# Antibody Fv variants against ribosomal protein uL22

## The starting design and its binding site

The starting design was an antibody Fv modelled against a patch of helix and loop on large ribosomal subunit protein uL22 from Campylobacter fetus subsp. fetus. All structures and binding effects here were computed rather than measured, and they may be mistaken.

Target sequence: MSRAIIKFIRLSPTKARLIADEVQGMNAELALASLSFMPNRGAKYIASAISSAVANGGFEPEEVVVKSCRVDAGPVLKRFRPRARGSASRIRKPTSHILVEVSKPESKEA

Starting Fv: VH: QVQLQQSGPRLVRPSQTLSLTCAISGDSISSRIFTVSWIRQSPSRGLEWLGRTFQNRQFENKYAVSVESRITVNPDTSRNQFTLQLNSVTPEDTALYYCARSDAGLYGGNALAYWGQGTLVTVSS VL: QSALTQPASVSGSPGQSITISCTGTSSDTELFVFLHWYQQHPDKAPKVLLYEVSKRPSGVSSRFSGSKSGNTASLTISGLQAEDQADYHCQSFDDNKNMVFGGGTKLTVL

Backbone model:
Amino acid sequence: MSRAIIKFIRLSPTKARLIADEVQGMNAELALASLSFMPNRGAKYIASAISSAVANGGFEPEEVVVKSCRVDAGPVLKRFRPRARGSASRIRKPTSHILVEVSKPESKEA
Amino acid sequence: QVQLQQSGPRLVRPSQTLSLTCAISGDSISSRIFTVSWIRQSPSRGLEWLGRTFQNRQFENKYAVSVESRITVNPDTSRNQFTLQLNSVTPEDTALYYCARSDAGLYGGNALAYWGQGTLVTVSS
Amino acid sequence: QSALTQPASVSGSPGQSITISCTGTSSDTELFVFLHWYQQHPDKAPKVLLYEVSKRPSGVSSRFSGSKSGNTASLTISGLQAEDQADYHCQSFDDNKNMVFGGGTKLTVL
């Protein structure tokens, strides 16, 4: 089993979890390919995390599965812009942390 | 080297089904992970994406909203090809039709790296 | 974001530099990371010229370069040559992640 963490990603945890859910349990080669076809910044970050987890374990991607792709909420970056004439808007920039674990498929009775 | 070879009729009558084939050579569509898109080109609309098939061992399809009620793409692994069907055609479907392919890890994964030669289809009475 | 706007035509003399713009209708600059350029000579299929804004495939001359600012991507051709006369298409993705093409730009080399 090997892991990688990418922290402080400028992406909402809700959006990141949608992508993370799609790759749970996938063969890592298939997961990386699927993510590469997505025009999505979250997909690039999760693919980077999967690649790092695979490399940290010295695996080839086809040997392992994405055992866990977990998204934790990071700090919310808060921007406040007072507007003249009685309106104010708050701009919230959520961040995420992505934790990926990969491992060889569980060997059971053959 | 991957190559896409297109075939199909040049003339189709209104209300009929347009059927085009995209044959892939240079590898097996069963052994590689890729996407195939269909794109058409006309003077009035330029290049227009129609849909794509994702080869992930299950051949998942996605279609443009403008044609999704009329379009079907079918893989044929024994012939290493994809067939486009567009039902109920009108003269507005007259265009030069292309199939094109994206490979994982090539040009960022979602650029269309390989293109067929194009098939000009005219829809008229 | 449902459309990409390109000038219909541009022209230049051999040796000059020209720029072709591609402007989206959305303020979401994150999608422009996934903007690609295709070159199409008469009676030929398009082929990838640049991908992900500025990256060059192997075999593409360094005379071709790309950049972006906000919702506008730019293709620059330096040292213009007769064989550069072609149609140029930008391509990105809409909010549903479907491919969207610009209207195309005809480049004439004078």

Residues are numbered sequentially along each chain, not by an antibody scheme. The heavy chain gathered around target Phe37, which was contacted by heavy-chain Thr35, Phe54, Ser102, Ala104 and Asn110, while heavy-chain Ile33 lay against target Leu30 and Ala33. Light-chain Phe34, Phe93 and Lys97 met target Pro39 in the adjoining loop. Light-chain Glu30 and Glu52 formed salt bridges with target Arg41 and Lys44, respectively.

In each round a variant was compared with the parent, meaning the best design up to that point. Mutations were carried forward only where stated.

## CDR-H3 and the light chain around target Phe37 and Pro39

Round 1 combined heavy-chain p.Asp103Trp in CDR-H3 with light-chain p.Lys97His in CDR-L3, and the variant was predicted to be about as able to bind the target as the parent. Heavy-chain Asp103 had only grazed target Phe37, and the tryptophan found no stable partner. Light-chain residue 97 moved from target Pro39 to Ser36 and Phe37, forming a hydrogen bond with the serine. The Fv also sat differently on the target, so these new contacts belonged to another arrangement with no net advantage.

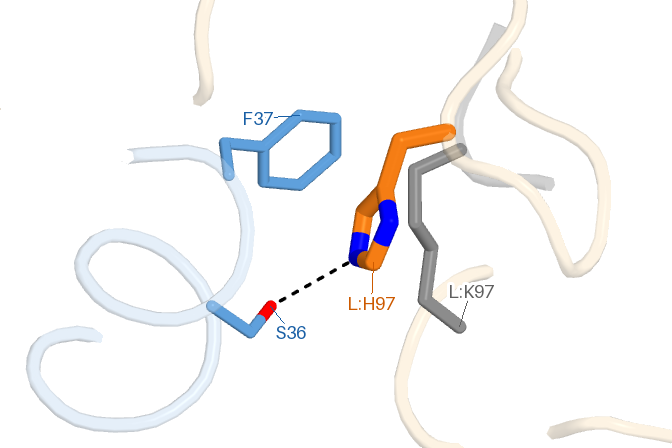
Light-chain p.Lys97His beside target Ser36 and Phe37, with the parent laid onto the variant's pose, the old side chain in gray, the new one in orange and target residues in blue. Here and below, any dashes link polar atoms that lie close in one sampled model; some don't hold up in repeat predictions, and the text doesn't count them.

In round 2, according to the prediction, heavy-chain p.Gly109Gln made the Fv far worse at holding the target. This CDR-H3 glycine had lightly touched target Ser36 and Phe37, whereas the variant could not be placed reliably. Glycine fits tight spaces and allows unusual backbone angles, and either property may have been needed here.

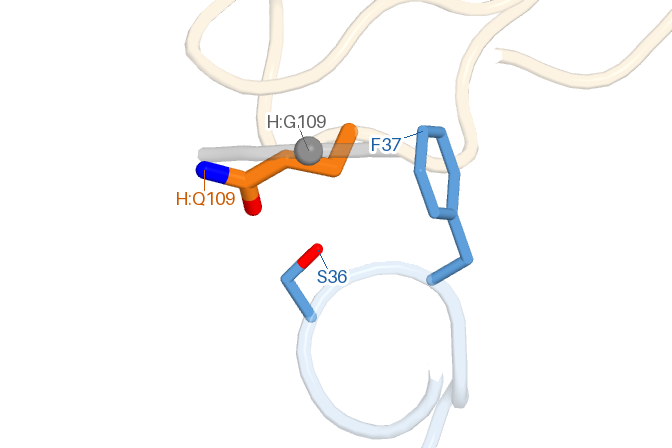
Heavy-chain p.Gly109Gln with target Ser36 and Phe37.

Engineered into the parent in round 3, light-chain p.Phe34Met loosened predicted binding. The CDR-L1 phenylalanine had spanned target Pro39, Asn40 and Lys44, but methionine retained only Lys44. A flat ring probably covered this loop better than a flexible chain, as aromatic faces tend to pack well against proline.

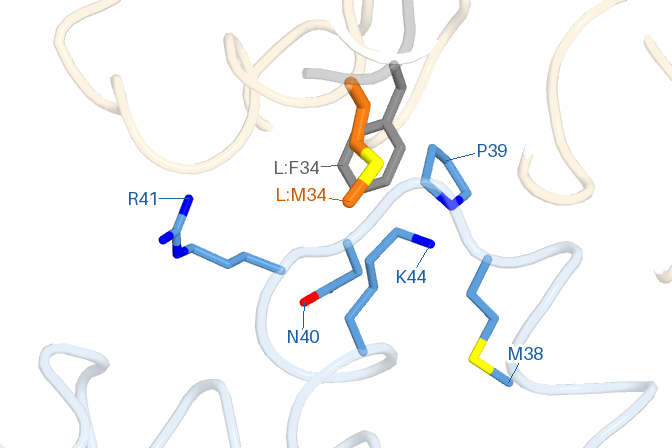
Light-chain p.Phe34Met with target Met38, Pro39, Asn40, Arg41 and Lys44.

The computed consequence of heavy-chain p.Ala104Ile in round 4 was weakened binding. The CDR-H3 alanine had rested against target Ala33 and Phe37, and no dependable binding arrangement emerged with isoleucine. Its branch close to the backbone may have been hard to accommodate against the helix.

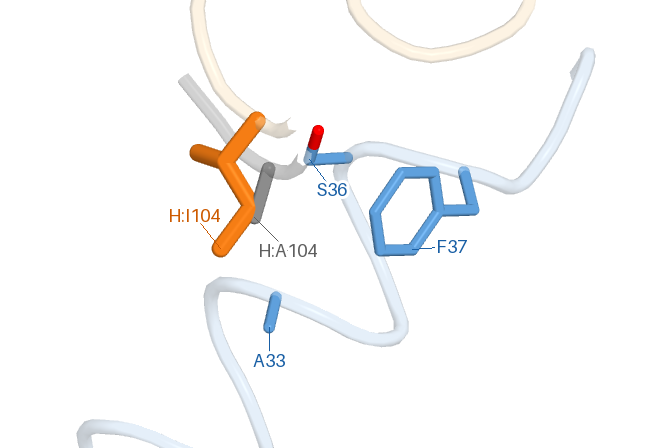
Heavy-chain p.Ala104Ile with target Ala33, Ser36 and Phe37.

Round 5 placed heavy-chain p.Ala104Phe at the same site, which was expected to leave the Fv about as able to bind as before. The ring kept target Ala33, gave up Phe37 and reached Leu32 and Ser36, apparently an even trade. Because phenylalanine is larger than isoleucine, shape seemed to matter more here than size alone.

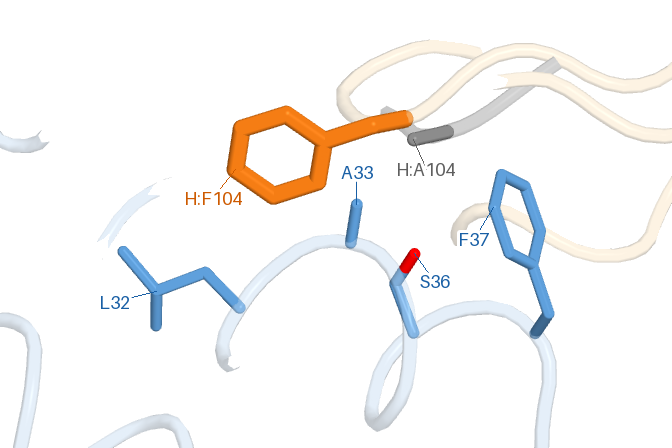
Heavy-chain p.Ala104Phe with target Leu32, Ala33, Ser36 and Phe37.

In round 6, the prediction was that light-chain p.Phe34Leu made the Fv worse at holding the target. Where phenylalanine had covered target Pro39, Asn40 and Lys44, the leucine variant gave no trustworthy complex to inspect. Together with the methionine result, this suggested that hydrophobicity alone could not replace the ring.

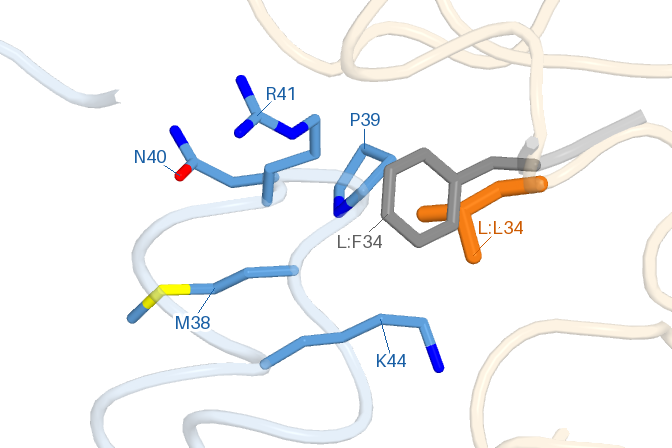
Light-chain p.Phe34Leu, laid onto the parent's pose, with target Met38, Pro39, Asn40, Arg41 and Lys44.

## CDR-H1, CDR-H2 and the charged edge of the light chain

Introduced in round 7, heavy-chain p.Phe54Met tightened modelled binding. The CDR-H2 phenylalanine had contacted target Ser34 and Phe37. Methionine kept only Phe37, but nearby heavy-chain Phe59 gained a contact with target Met26. The slimmer, more flexible side chain may have let the loop settle against more of the target. This variant became the parent.

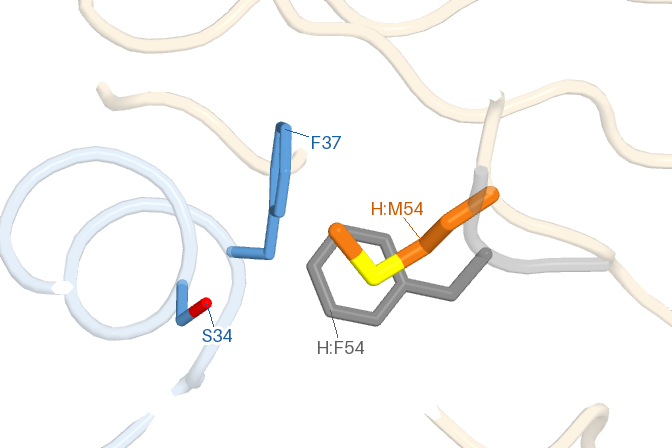
Heavy-chain p.Phe54Met with target Ser34 and Phe37.

Round 8 paired heavy-chain p.Ile33Pro with light-chain p.Glu52Ala, and the predicted consequence was greatly weakened binding. In the parent, the CDR-H1 isoleucine lay against target Glu29, Ala33 and Phe37, and the CDR-L2 glutamate formed a salt bridge with target Lys44. The variant had no reliable placement. Proline could have distorted its loop, and alanine could not supply the charge, but their shares of the loss were not separable.

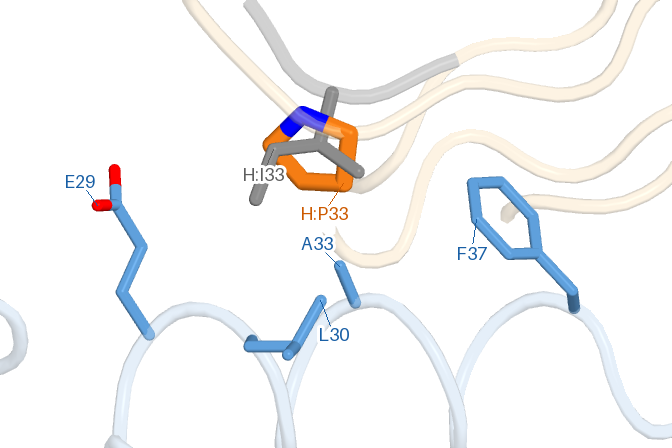
Heavy-chain p.Ile33Pro, laid onto the parent's pose, with target Glu29, Leu30, Ala33 and Phe37.

The light-chain p.Val33Asp variant of round 9 was predicted to be better able to bind the target. The CDR-L1 valine had made no lasting contact, and aspartate only brushed target Arg41. Packing therefore explained little. A plausible reason was attraction to the target's basic Arg41 and Lys44, since opposite charges attract without touching. The mutation was carried forward.

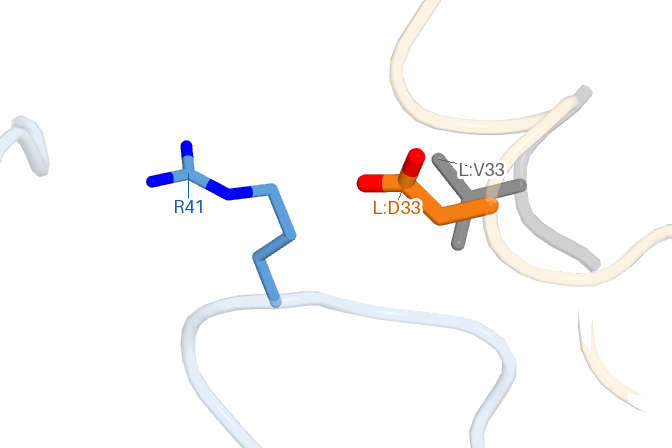
Light-chain p.Val33Asp with target Arg41.

According to the prediction for round 10, light-chain p.Glu52Val made the Fv worse at holding the target. The salt bridge with target Lys44 disappeared, and valine made no persistent contact in its place. As a single mutation, this gave clearer evidence than round 8 that the charge pair contributed.

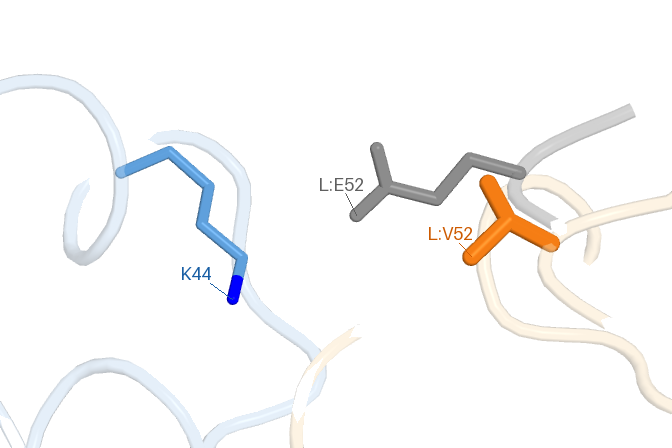
Light-chain p.Glu52Val with target Lys44.

Built into the parent in round 11, heavy-chain p.Gln58Tyr roughly preserved predicted binding. Both glutamine and tyrosine at this CDR-H2 position lay against target Leu30. The ring reached no additional partner, and the parent kept its glutamine.

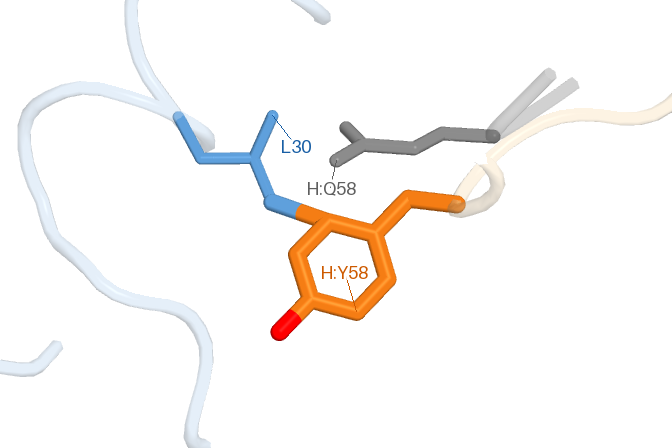
Heavy-chain p.Gln58Tyr with target Leu30.

## The centre of the site, from target Ser36 to Pro39

In round 12, the modelled consequence of light-chain p.Lys97Phe was weakened binding. Both side chains contacted target Pro39, so the contacts did not account for the difference. An aromatic ring near that proline was evidently not favored at every position.

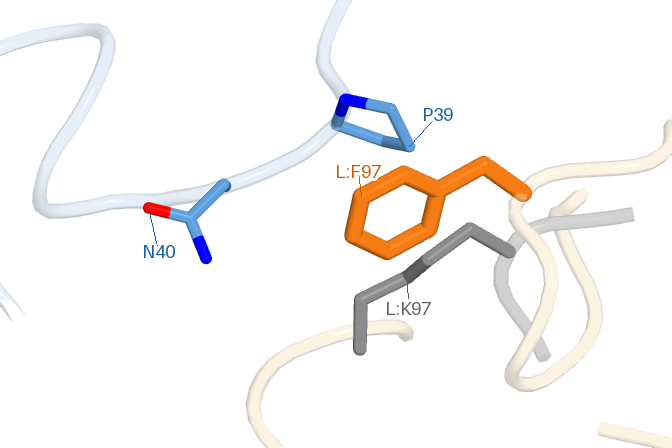
Light-chain p.Lys97Phe with target Pro39 and Asn40.

Round 13 combined heavy-chain p.Asn110Thr with light-chain p.Phe93Trp, and the pair was expected to leave the Fv better able to bind. In the parent, the CDR-H3 asparagine only skimmed target Ser36 through Pro39, whereas threonine packed against Phe37. In CDR-L3, tryptophan maintained the contact with target Pro39. Threonine's methyl group and tryptophan's broader ring could each have improved the nonpolar fit, but neither was tested alone. Both passed into the new parent.

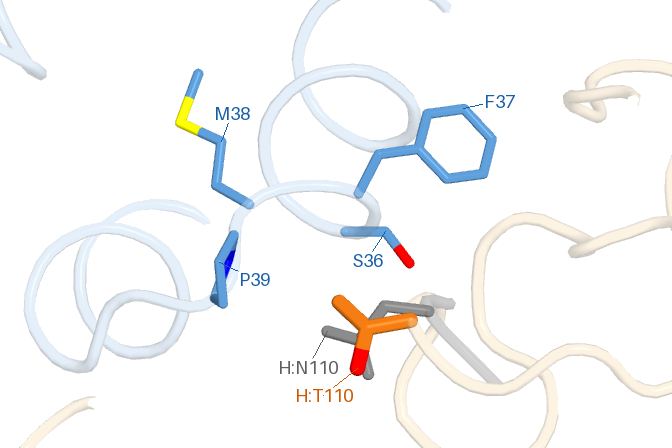
Heavy-chain p.Asn110Thr with target Ser36, Phe37, Met38 and Pro39.

In round 14, heavy-chain p.Gly109Asn was computed to make the Fv worse at holding the target. Asparagine packed against target Ser36 and hydrogen-bonded to its backbone, and heavy-chain Phe59 gained target Ala33. However, heavy-chain Ala104 lost target Ala33 and Phe37, and the backbone of heavy-chain Gly105 lost its hydrogen bond to target Ser36. Light-chain Lys55 also came near the like-charged target Lys44. In keeping with round 2, a side chain here seemed to disturb the seating of CDR-H3, costing more than the new bond returned.

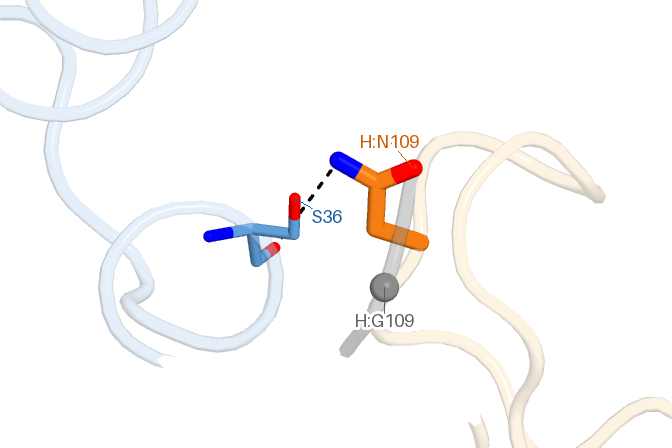
Heavy-chain p.Gly109Asn with target Ser36.

Engineered into the parent in round 15, light-chain p.Phe34Tyr loosened predicted binding. Phenylalanine had by then been contacting target Pro39, Asn40, Arg41 and Lys44, and tyrosine kept all but Arg41. The hydrogen bond from the heavy-chain Gly105 backbone to target Ser36 was also lost. Even an added hydroxyl may have been enough to shift the fit across both chains.

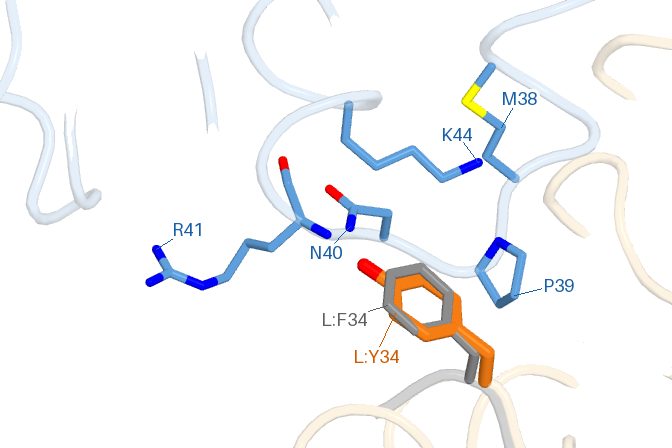
Light-chain p.Phe34Tyr with target Met38, Pro39, Asn40, Arg41 and Lys44.

The expected consequence of heavy-chain p.Thr35Lys in round 16 was weakened binding. This CDR-H1 position contacted target Phe37 before and after, so no lost contact explained the result. A long, charged side chain may have been costly to bury beside the target's ring.

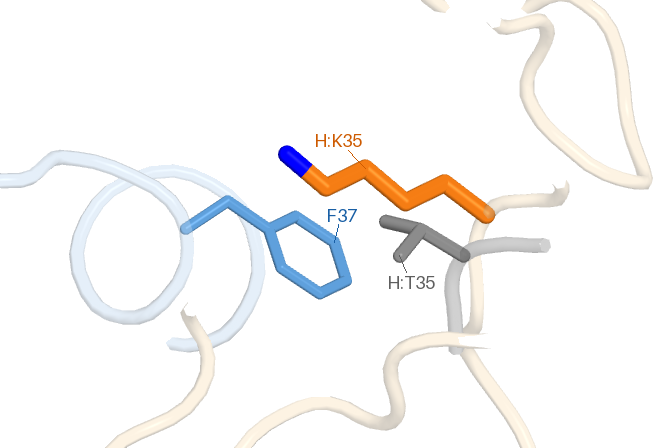
Heavy-chain p.Thr35Lys with target Phe37.

Round 17 joined heavy-chain p.Ala104Lys to light-chain p.Phe34Val, and the variant was predicted to be far less able to bind. Lysine kept target Phe37 but exchanged Ala33 for Ser36, while valine held only target Pro39, losing Asn40, Arg41 and Lys44. Heavy-chain Gln58 parted from target Leu30, and heavy-chain Gly105 lost its bond to target Ser36. Removing the light-chain ring had been unfavorable before, but the loss could not be assigned to either mutation alone.

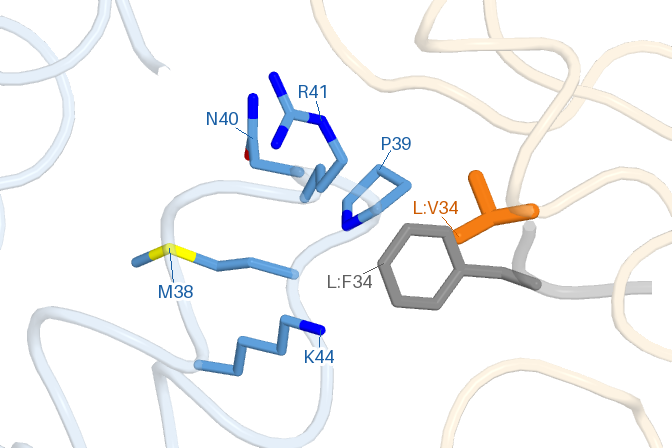
Light-chain p.Phe34Val with target Met38, Pro39, Asn40, Arg41 and Lys44.

## The interface as a whole

The best design was the round 13 variant, carrying heavy-chain p.Phe54Met and p.Asn110Thr with light-chain p.Val33Asp and p.Phe93Trp. It was predicted to bind far better than the starting design, although its interface was modelled with only moderate confidence.

Final Fv: VH: QVQLQQSGPRLVRPSQTLSLTCAISGDSISSRIFTVSWIRQSPSRGLEWLGRTMQNRQFENKYAVSVESRITVNPDTSRNQFTLQLNSVTPEDTALYYCARSDAGLYGGTALAYWGQGTLVTVSS VL: QSALTQPASVSGSPGQSITISCTGTSSDTELFDFLHWYQQHPDKAPKVLLYEVSKRPSGVSSRFSGSKSGNTASLTISGLQAEDQADYHCQSWDDNKNMVFGGGTKLTVL

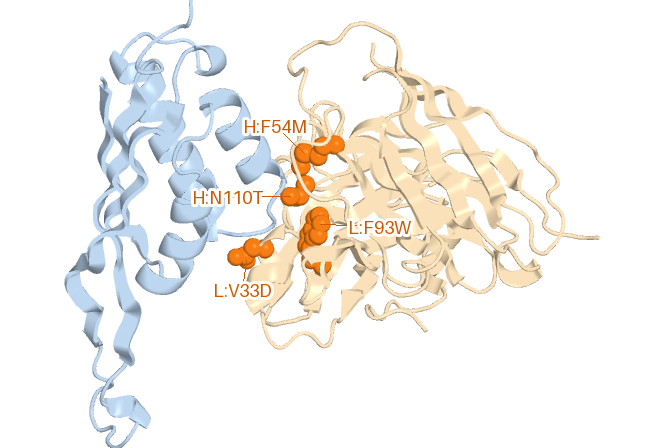
The whole final complex, with the target in pale blue, the Fv in pale orange and the side chains that differ from the start as orange spheres.

On the target's helix, the predictions favored uncharged packing around Phe37, supplied by heavy-chain Ile33, Thr35, Met54, Ala104 and Thr110. Heavy-chain Gln58 and Phe59 extended the contact toward target Leu30 and Met26, with tyrosine an equal alternative at position 58. In CDR-H3, the predictions preferred glycine at 109 and an intact hydrogen bond from the Gly105 backbone to target Ser36, while position 104 accepted alanine or phenylalanine.

Around target Pro39, they favored light-chain Phe34 over every replacement tried, together with light-chain Lys97 and Trp93, the last assessed only alongside heavy-chain Thr110. Target Arg41 and Lys44 were best matched by an acidic light-chain surface, with Asp33 near the arginine and Glu52 paired with the lysine.

The changes that the predictions advised against were glutamine or asparagine at heavy-chain 109, isoleucine at heavy-chain 104, lysine at heavy-chain 35, phenylalanine at light-chain 97, and loss of light-chain Phe34 or Glu52.